A methionine on a target helix, flanked by phenylalanines and a leucine, offers a nonpolar patch amid lysines and glutamates. It belongs to a TNase-like domain-containing protein from a Candidatus Manganitrophaceae bacterium, approached here by a 66-residue minibinder. All structures, and all verdicts on whether binding rises, falls or holds, are computed rather than measured.

Target sequence: MFKHINKIKYSLIWSVFFFFPAYAASAEPHFSYSFTGTVMEVLEGDLLVLLHKGKFAQVRLSDIDCPEEGQPFSKESKQFSAMLVFSGPVTVHVKELNTKGQAVGEVVLMDKGLNLNRELVKAGLAWWRWKKTDDTSYGDLEEAARKKKIGLWTLENPIPPWEFHLKKDGHS

Starting binder: MDLLKKVYKMVIKNMDEEILEELLEELVKEGLLPNKNIDDADFEGMTEEQKERFRKLFIKAYEKSQ

Here is the predicted structure of the unmutated complex.
């Protein structure tokens, strides 16, 4: 009995799909909805655990990529996200559900409407994922951070996470 | 390395100068900063309550600056 209860608790990550009715109904990725929750944990600069209606959901920030563990500014990105989201409810504007069961979207602080995804880029703590998204406004934010030499842009040769993976695997 | 100080120093570069000045004045007034220089913050010497107060004042100003 208790083992099954513990598996149900671990499958609370599964509860991500309970707030996503019928996301697979679209032939194109136009699946979009929003939910409100309290951030319970910041796992990475771009990965959060929220509590929504008694269920945990993992939320991956869309359109951006924070440095991975082992890259410069990984800890700073995580700390910055925690500073912004720690004390208030947030709204998640979900764009999709990824293969890990994480909701992928923009996280907005309800008090003043700060967009965490955008604030990370403005602070030089995340890249815009230009190959995977059409939102060029993130590109403008990244360019401004680069010109100000903020965060990542103080590095001589910053390598984005998606290129970091390719180089580790012997690619390009 | 002082992770909190590094993060605050990075982020204030995006703040409006007048709002940043107001924040620094308030932090000094509350005894959370010895002068209007963020480099002189002693986060390692702060209690958890003091760090949380610093954060709340900062977030309020940061939101206003955006």
């Amino acid at each position: 009995m208790f083992k099954h209860i513990n598996k149900i608790k671990y499958s609370l990550i599964w509860s991500v799909f309970f707030f996503f009715p019928a996301y697979a109904a679209s032939a194109e990725p136009h699946f979009s909805y929003s939910f409100t929750g309290t951030v319970m944990e910041v796992l990475e600069g771009d990965l959060l655990v929220l509590l929504h209606k008694g269920k945990f959901a993992q939320v991956r920030l869309s359109d951006i990529d924070c440095p991975e563990e082992g890259q410069p500014f990984s800890k700073e990105s995580k700390q910055f996200s925690a500073m912004l989201v720690f004390s208030g409810p947030v709204t998640v504007h979900v764009k999709e559900l990824n293969t890990k069961g994480q909701a992928v979207g923009e996280v907005v602080l309800m008090d003043k409407g700060l967009n965490l995804n955008r604030e990370l880029v403005k602070a030089g703590l995340a890249w815009w994922r230009w190959k995977k998204t059409d939102d060029t406004s993130y590109g403008d934010l990244e360019e401004a951070a680069r010109k100000k030499k903020i965060g990542l842009w103080t590095l001589e040769n910053p390598i984005p996470p998606w290129e970091f993976h390719l180089k580790k695997d012997g690619h390009s | 390395m002082d992770l909190l100080k590094k993060v605050y120093k990075m982020v204030i570069k995006n703040m409006d100068e007048e709002i940043l000045e107001e924040l620094l004045e308030e932090l000094v007034k509350e005894g959370l900063l010895p002068n209007k220089n963020i480099d002189d913050a002693d986060f390692e010497g702060m209690t958890e309550e003091q760090k949380e107060r610093f954060r709340k004042l900062f977030i309020k100003a940061y939101e206003k600056s955006q």

The binder's first helix lies across target E76, F80 and M83, while its third runs from M83 toward L114. Each candidate makes substitutions in the running best binder, initially the starting sequence, and is compared with it.

What do L4→E and M10→L do in the first helix?

Prediction: Binding is weaker. Binder L4 rests against target Q79, and M10 against F73 and L125. The candidate cannot be placed reliably, so its new contacts are unknown and neither substitution can be singled out.

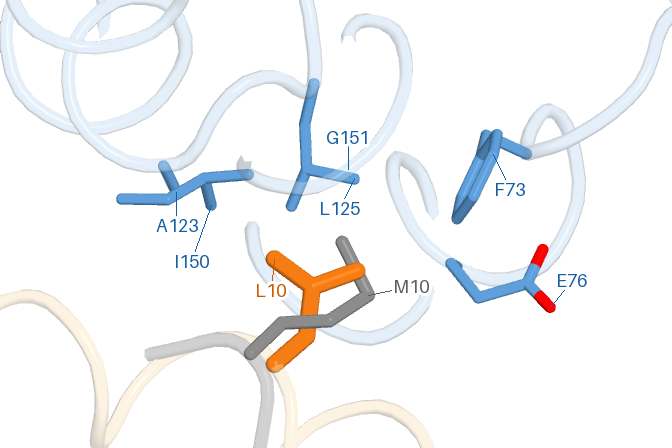
M10→L near target F73 and L125, with the old side chain gray, the new one orange and target residues blue. These views use one predicted model apiece and draw its polar contacts as dashes; a bond that most other predictions lack is treated as absent in the text.

How does Y8→M fare in the same helix?

Prediction: Affinity decreases. Binder Y8 lies against target M83. No dependable binding position emerges with methionine, but a flexible chain may cover M83 less well than a broad ring.

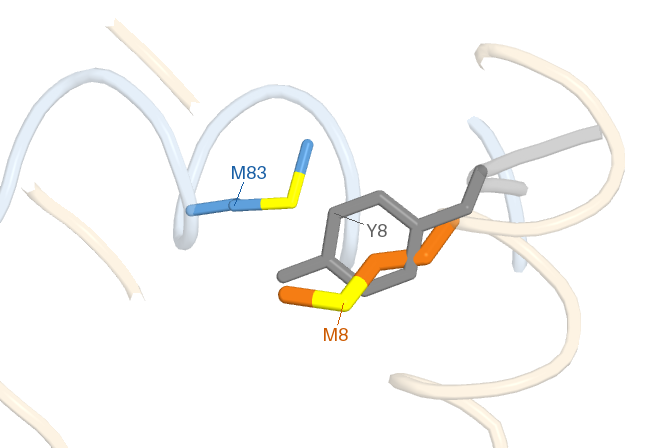
Y8→M beside target M83.

What follows from N14→W with F58→I?

Prediction: A large loss. Binder N14 hydrogen-bonds to target K148 and the backbone of K122, while F58 touches M83. The new arrangement is uncertain; tryptophan's bulk or the missing phenylalanine ring could be responsible.

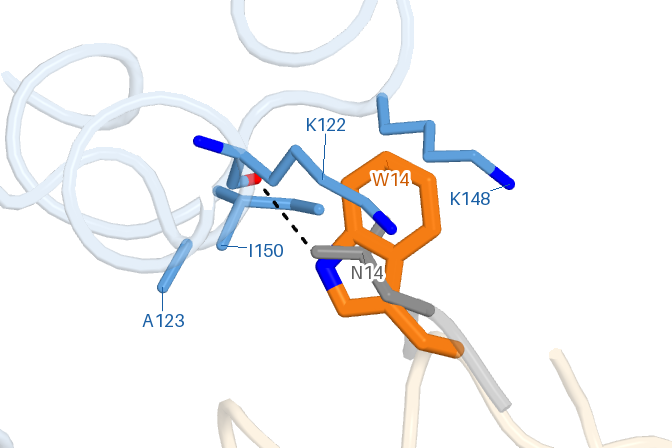
N14→W near target K122, A123 and K148.

What happens with L4→K, I59→V and E63→A together?

Prediction: Binding is much stronger, and this candidate becomes the running best. Binder K4 only grazes target Q79. In the third helix, V59 touches M83 as well as L84, and A63 keeps the contacts with K112 and L114. Removing glutamate's negative charge from beside target D111 plausibly relieves repulsion, though no substitution is tested alone.

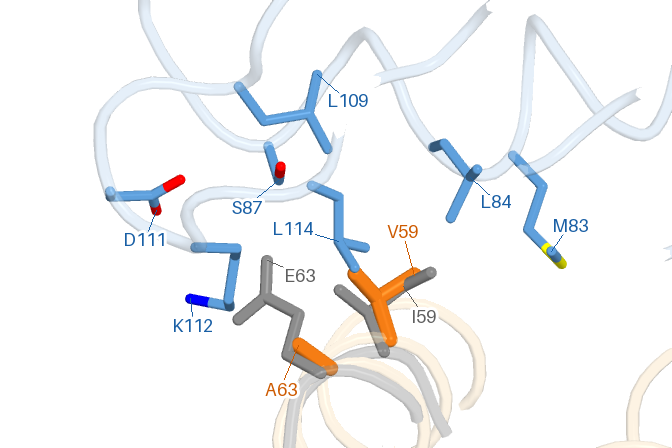
E63→A and I59→V near target L84, D111, K112 and L114.

What does N14→L do on its own?

Prediction: Affinity increases, and L14 is carried forward. Asparagine's hydrogen bonds give way to nonpolar contact with target K122 and A123, and binder R55 gains a hydrogen bond to target S87. Leucine probably suits the alanine and the hydrocarbon stem of the lysine.

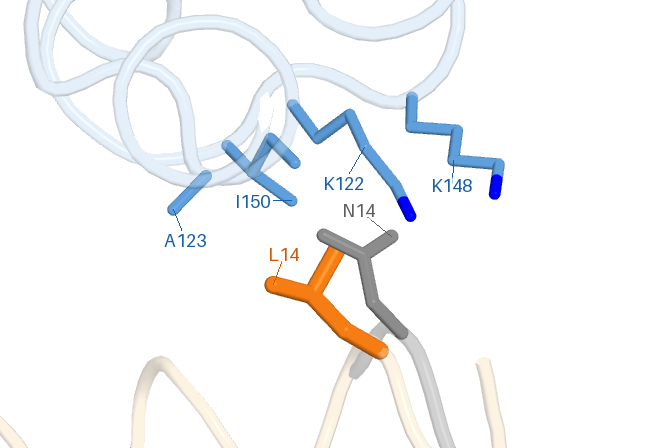
N14→L near target K122, A123 and I150.

Does K5→L in the first helix alter binding?

Prediction: The substitution is harmless but brings no gain, so K5 stays. Neither side chain makes lasting contact with the target, which likely explains the indifference.

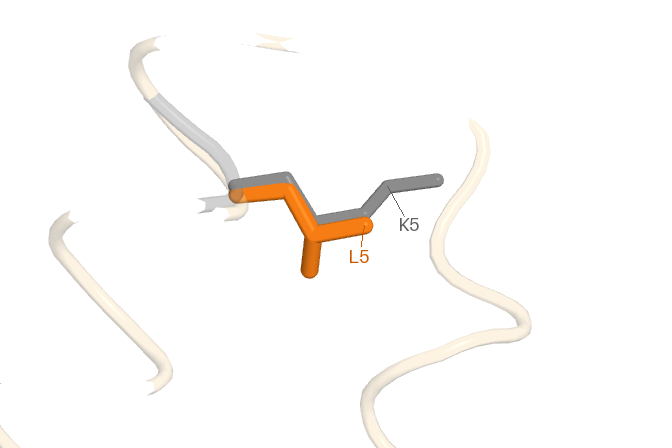
K5→L, with no target residue close enough to draw.

How do K13→R, V59→A and A63→K fare together?

Prediction: Binding is far weaker. Binder K13 brushes target I150, V59 meets M83, L84 and K112, and A63 meets K112 and L114. The candidate's placement is unreliable. Alanine may cover too little at 59, and lysine at 63 may repel target K112.

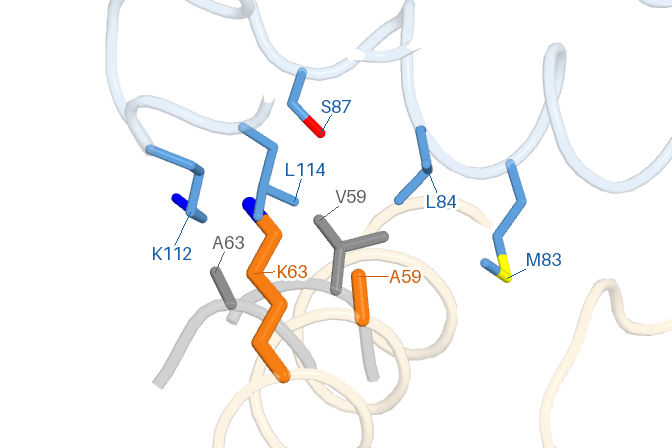
V59→A and A63→K near target L84, K112 and L114, with the candidate laid onto the earlier design's pose.

What comes of L3→F, K4→Y and K60→Q?

Prediction: The combination is harmful. Binder L3 contacts target K75, E76 and Q79, whereas F3 misses E76. Positions 4 and 60 remain marginal, and binder R55 loses its hydrogen bond to target S87. The ring at 3 may fit less well, but its share is unresolved.

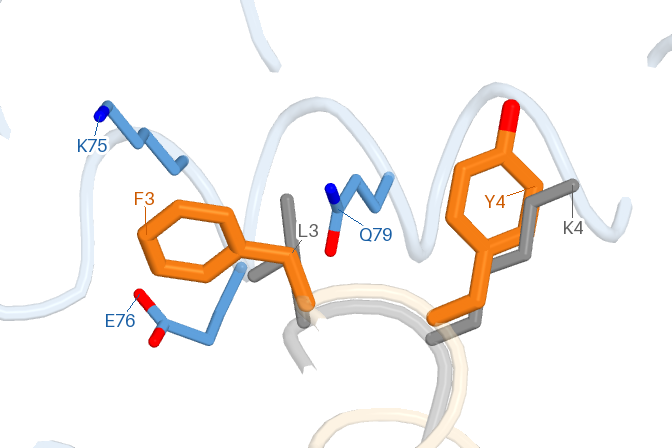
L3→F and K4→Y near target K75, E76 and Q79.

What is the effect of L3→D, R55→V and Q66→A?

Prediction: Affinity decreases sharply. Binder D3 forms a salt bridge with target K75 but leaves E76 and Q79. R55 hydrogen-bonds to target S87 and the backbones of M83 and F86, which valine's side chain cannot do. At the binder's tip, A66 lacks glutamine's hydrogen bond to target K122. The salt bridge apparently cannot offset these losses.

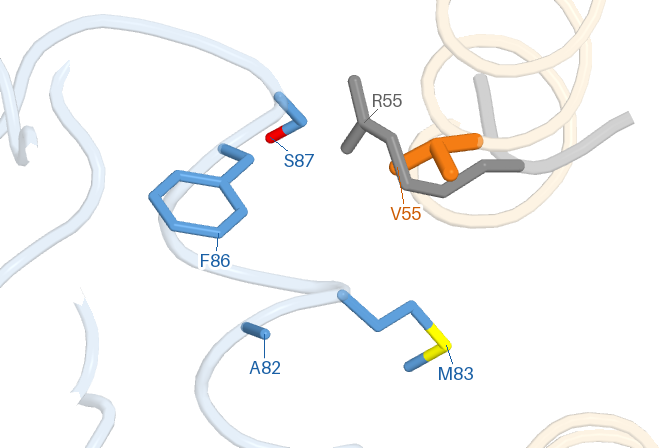
R55→V near target M83, F86 and S87.

What if L3→D is paired with L14→V?

Prediction: A large loss. Binder D3 only skims target K75 and Q79, and the shorter V14 touches I150 instead of K122 and A123. Both ends of the helix give up leucine contacts, and either could matter.

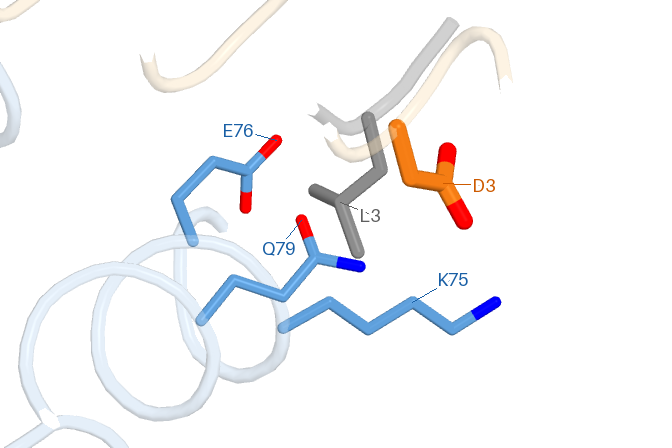
L3→D near target K75, E76 and Q79.

How does the binder respond to V59→Y, A63→W and Q66→K?

Prediction: Binding is much weaker. Binder Y59 reaches further across the target and hydrogen-bonds to D111, while W63 retains K112 and L114. K66 trades the hydrogen bond to target K122 for a salt bridge with E119, but sits near K122's like charge. Repulsion or crowding may outweigh the added contacts.

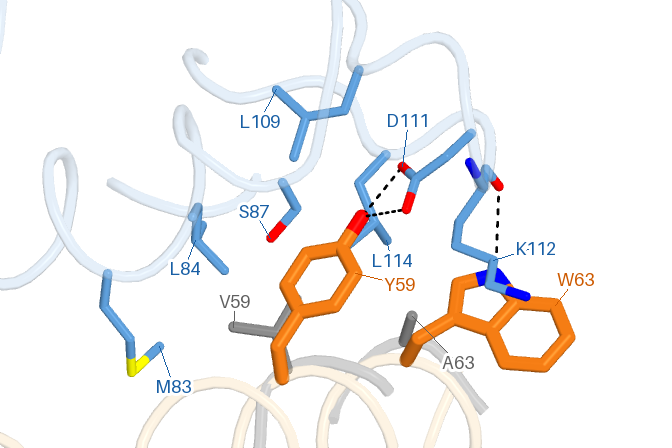
V59→Y and A63→W near target L84, D111, K112 and L114.

What results from L3→F with R55→Q?

Prediction: Affinity falls steeply. Binder F3 loses target Q79. Q55 keeps a hydrogen bond to the M83 backbone but reaches neither F86 nor S87. Arginine's length and multiple donors probably suit this helix end, although F3 may share the blame.

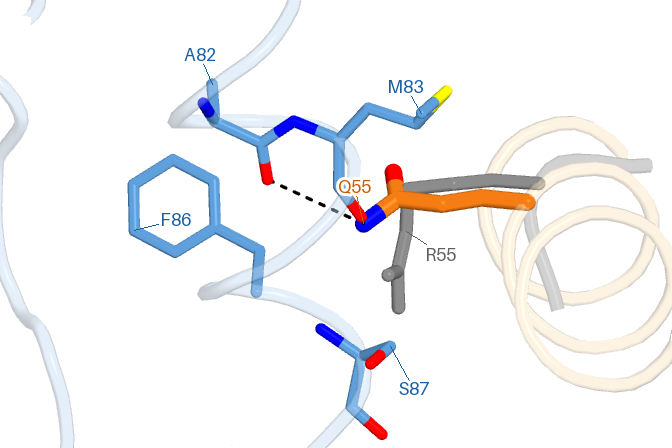
R55→Q near target M83, F86 and S87.

What does L3→V do alone?

Prediction: Binding is about unchanged, and L3 stays. Valine still meets target K75, E76 and Q79, and binder K4 settles against Q79. A smaller aliphatic side chain seems sufficient.

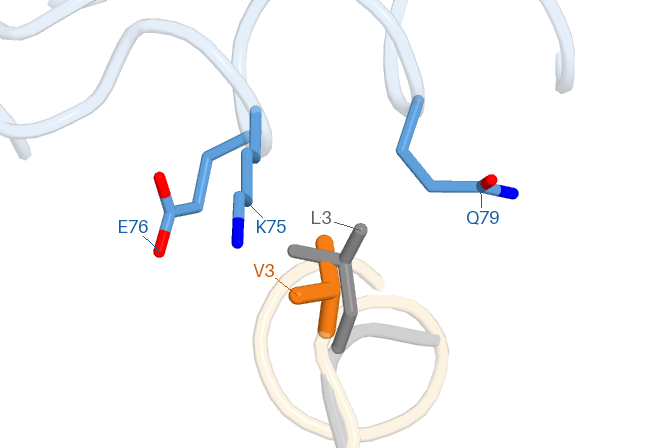
L3→V near target K75, E76 and Q79.

How does M10→E affect binding?

Prediction: The substitution is very harmful. Binder M10 lies against target F73 and L125. The candidate has no trustworthy placement, but burying a charge against these nonpolar residues would probably be costly.

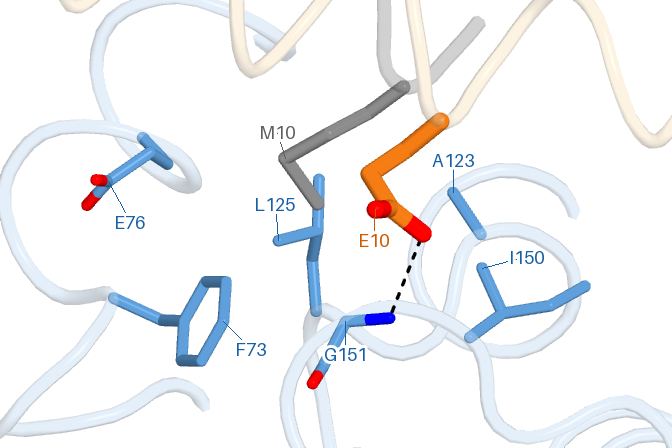
M10→E near target F73, A123 and L125.

What do K6→N and K60→W bring?

Prediction: Binding is weaker. Binder N6 lacks lysine's salt bridge to target E76, and binder L3 and V7 also lose contact with E76. W60, like the lysine before it, scarcely reaches target K112. The lost charge pair is the likelier cause, though it is not isolated.

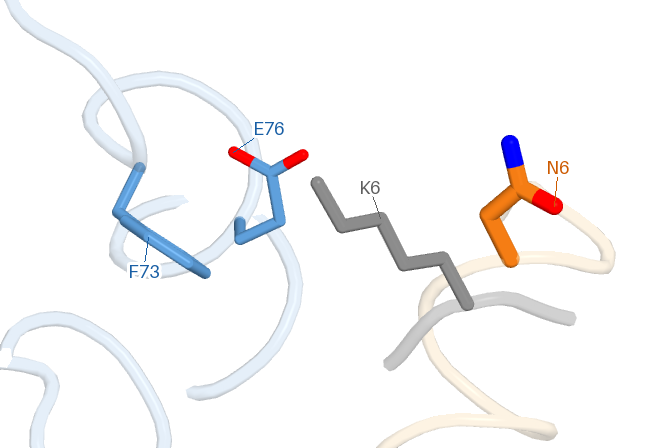
K6→N near target F73 and E76.

Does L3→I make a difference?

Prediction: Affinity holds about level, and L3 is retained. Isoleucine preserves the contacts with target K75, E76 and Q79, consistent with a tolerance for branched aliphatic side chains.

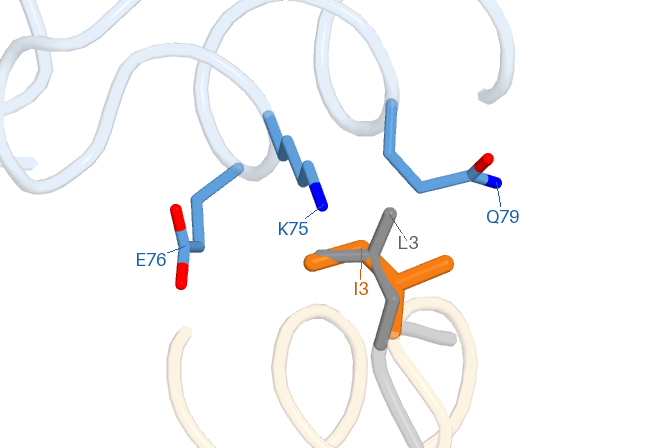
L3→I near target K75, E76 and Q79.

What happens with M10→I and V11→M?

Prediction: The pair is helpful and joins the running best. Binder I10 meets target A123 rather than F73 and L125, and M11 keeps F80 but leaves M83. Binder K4 and V7 now touch M83, and K13 rests on I150, while R55 loses F86 and V59 loses M83. The first helix may sit more snugly, but neither substitution can take the credit alone.

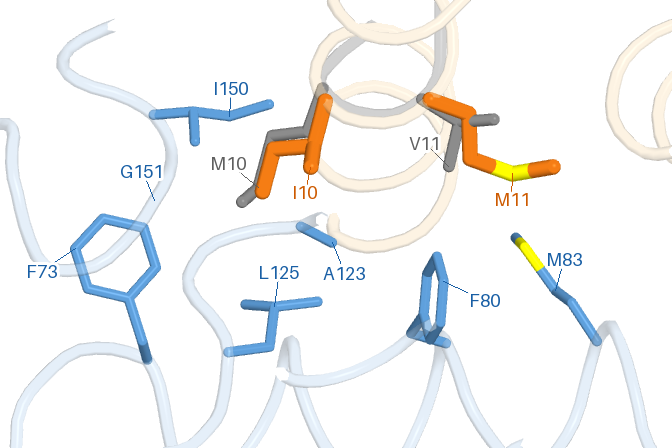
M10→I and V11→M near target F73, F80, M83 and A123.

That candidate is the best overall, carrying L4→K, M10→I, V11→M, N14→L, I59→V and E63→A. Its interface is modelled with confidence, and its predicted binding is much stronger than the starting design's.

Final binder: MDLKKKVYKIMIKLMDEEILEELLEELVKEGLLPNKNIDDADFEGMTEEQKERFRKLFVKAYAKSQ

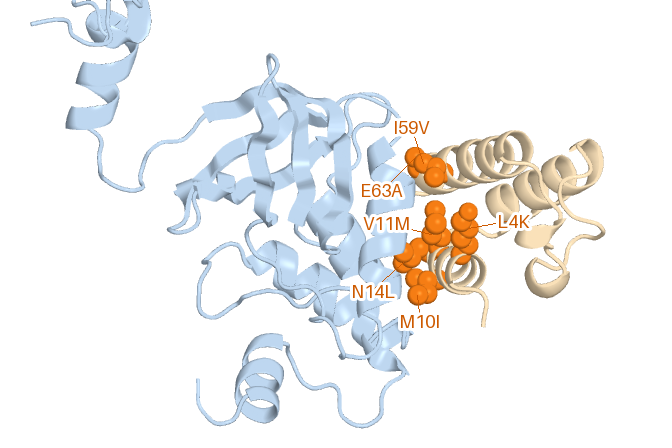
The whole final complex, with the target pale blue, the binder pale orange and side chains that differ from the start as orange spheres.

The predictions favor a largely nonpolar first helix: leucine, valine or isoleucine at 3, V7 and Y8 against target M83, I10 and M11 together against A123 and F80, and L14 against K122, A123 and I150. In the third helix they favor modest side chains, V59 and A63, over target L84, K112 and L114.

The favored design also keeps its polar anchors. Binder K6 pairs with target E76, R55 hydrogen-bonds to the M83 backbone and S87, Y62 to E119, and Q66 to K122.

The predictions argue against glutamate at 10 and methionine at 8. Less certainly, since these come only in combination, they disfavor aspartate or phenylalanine at 3, shorter side chains at 6 and 55, tryptophan or valine at 14, charge at 63, and large rings at 59 and 63.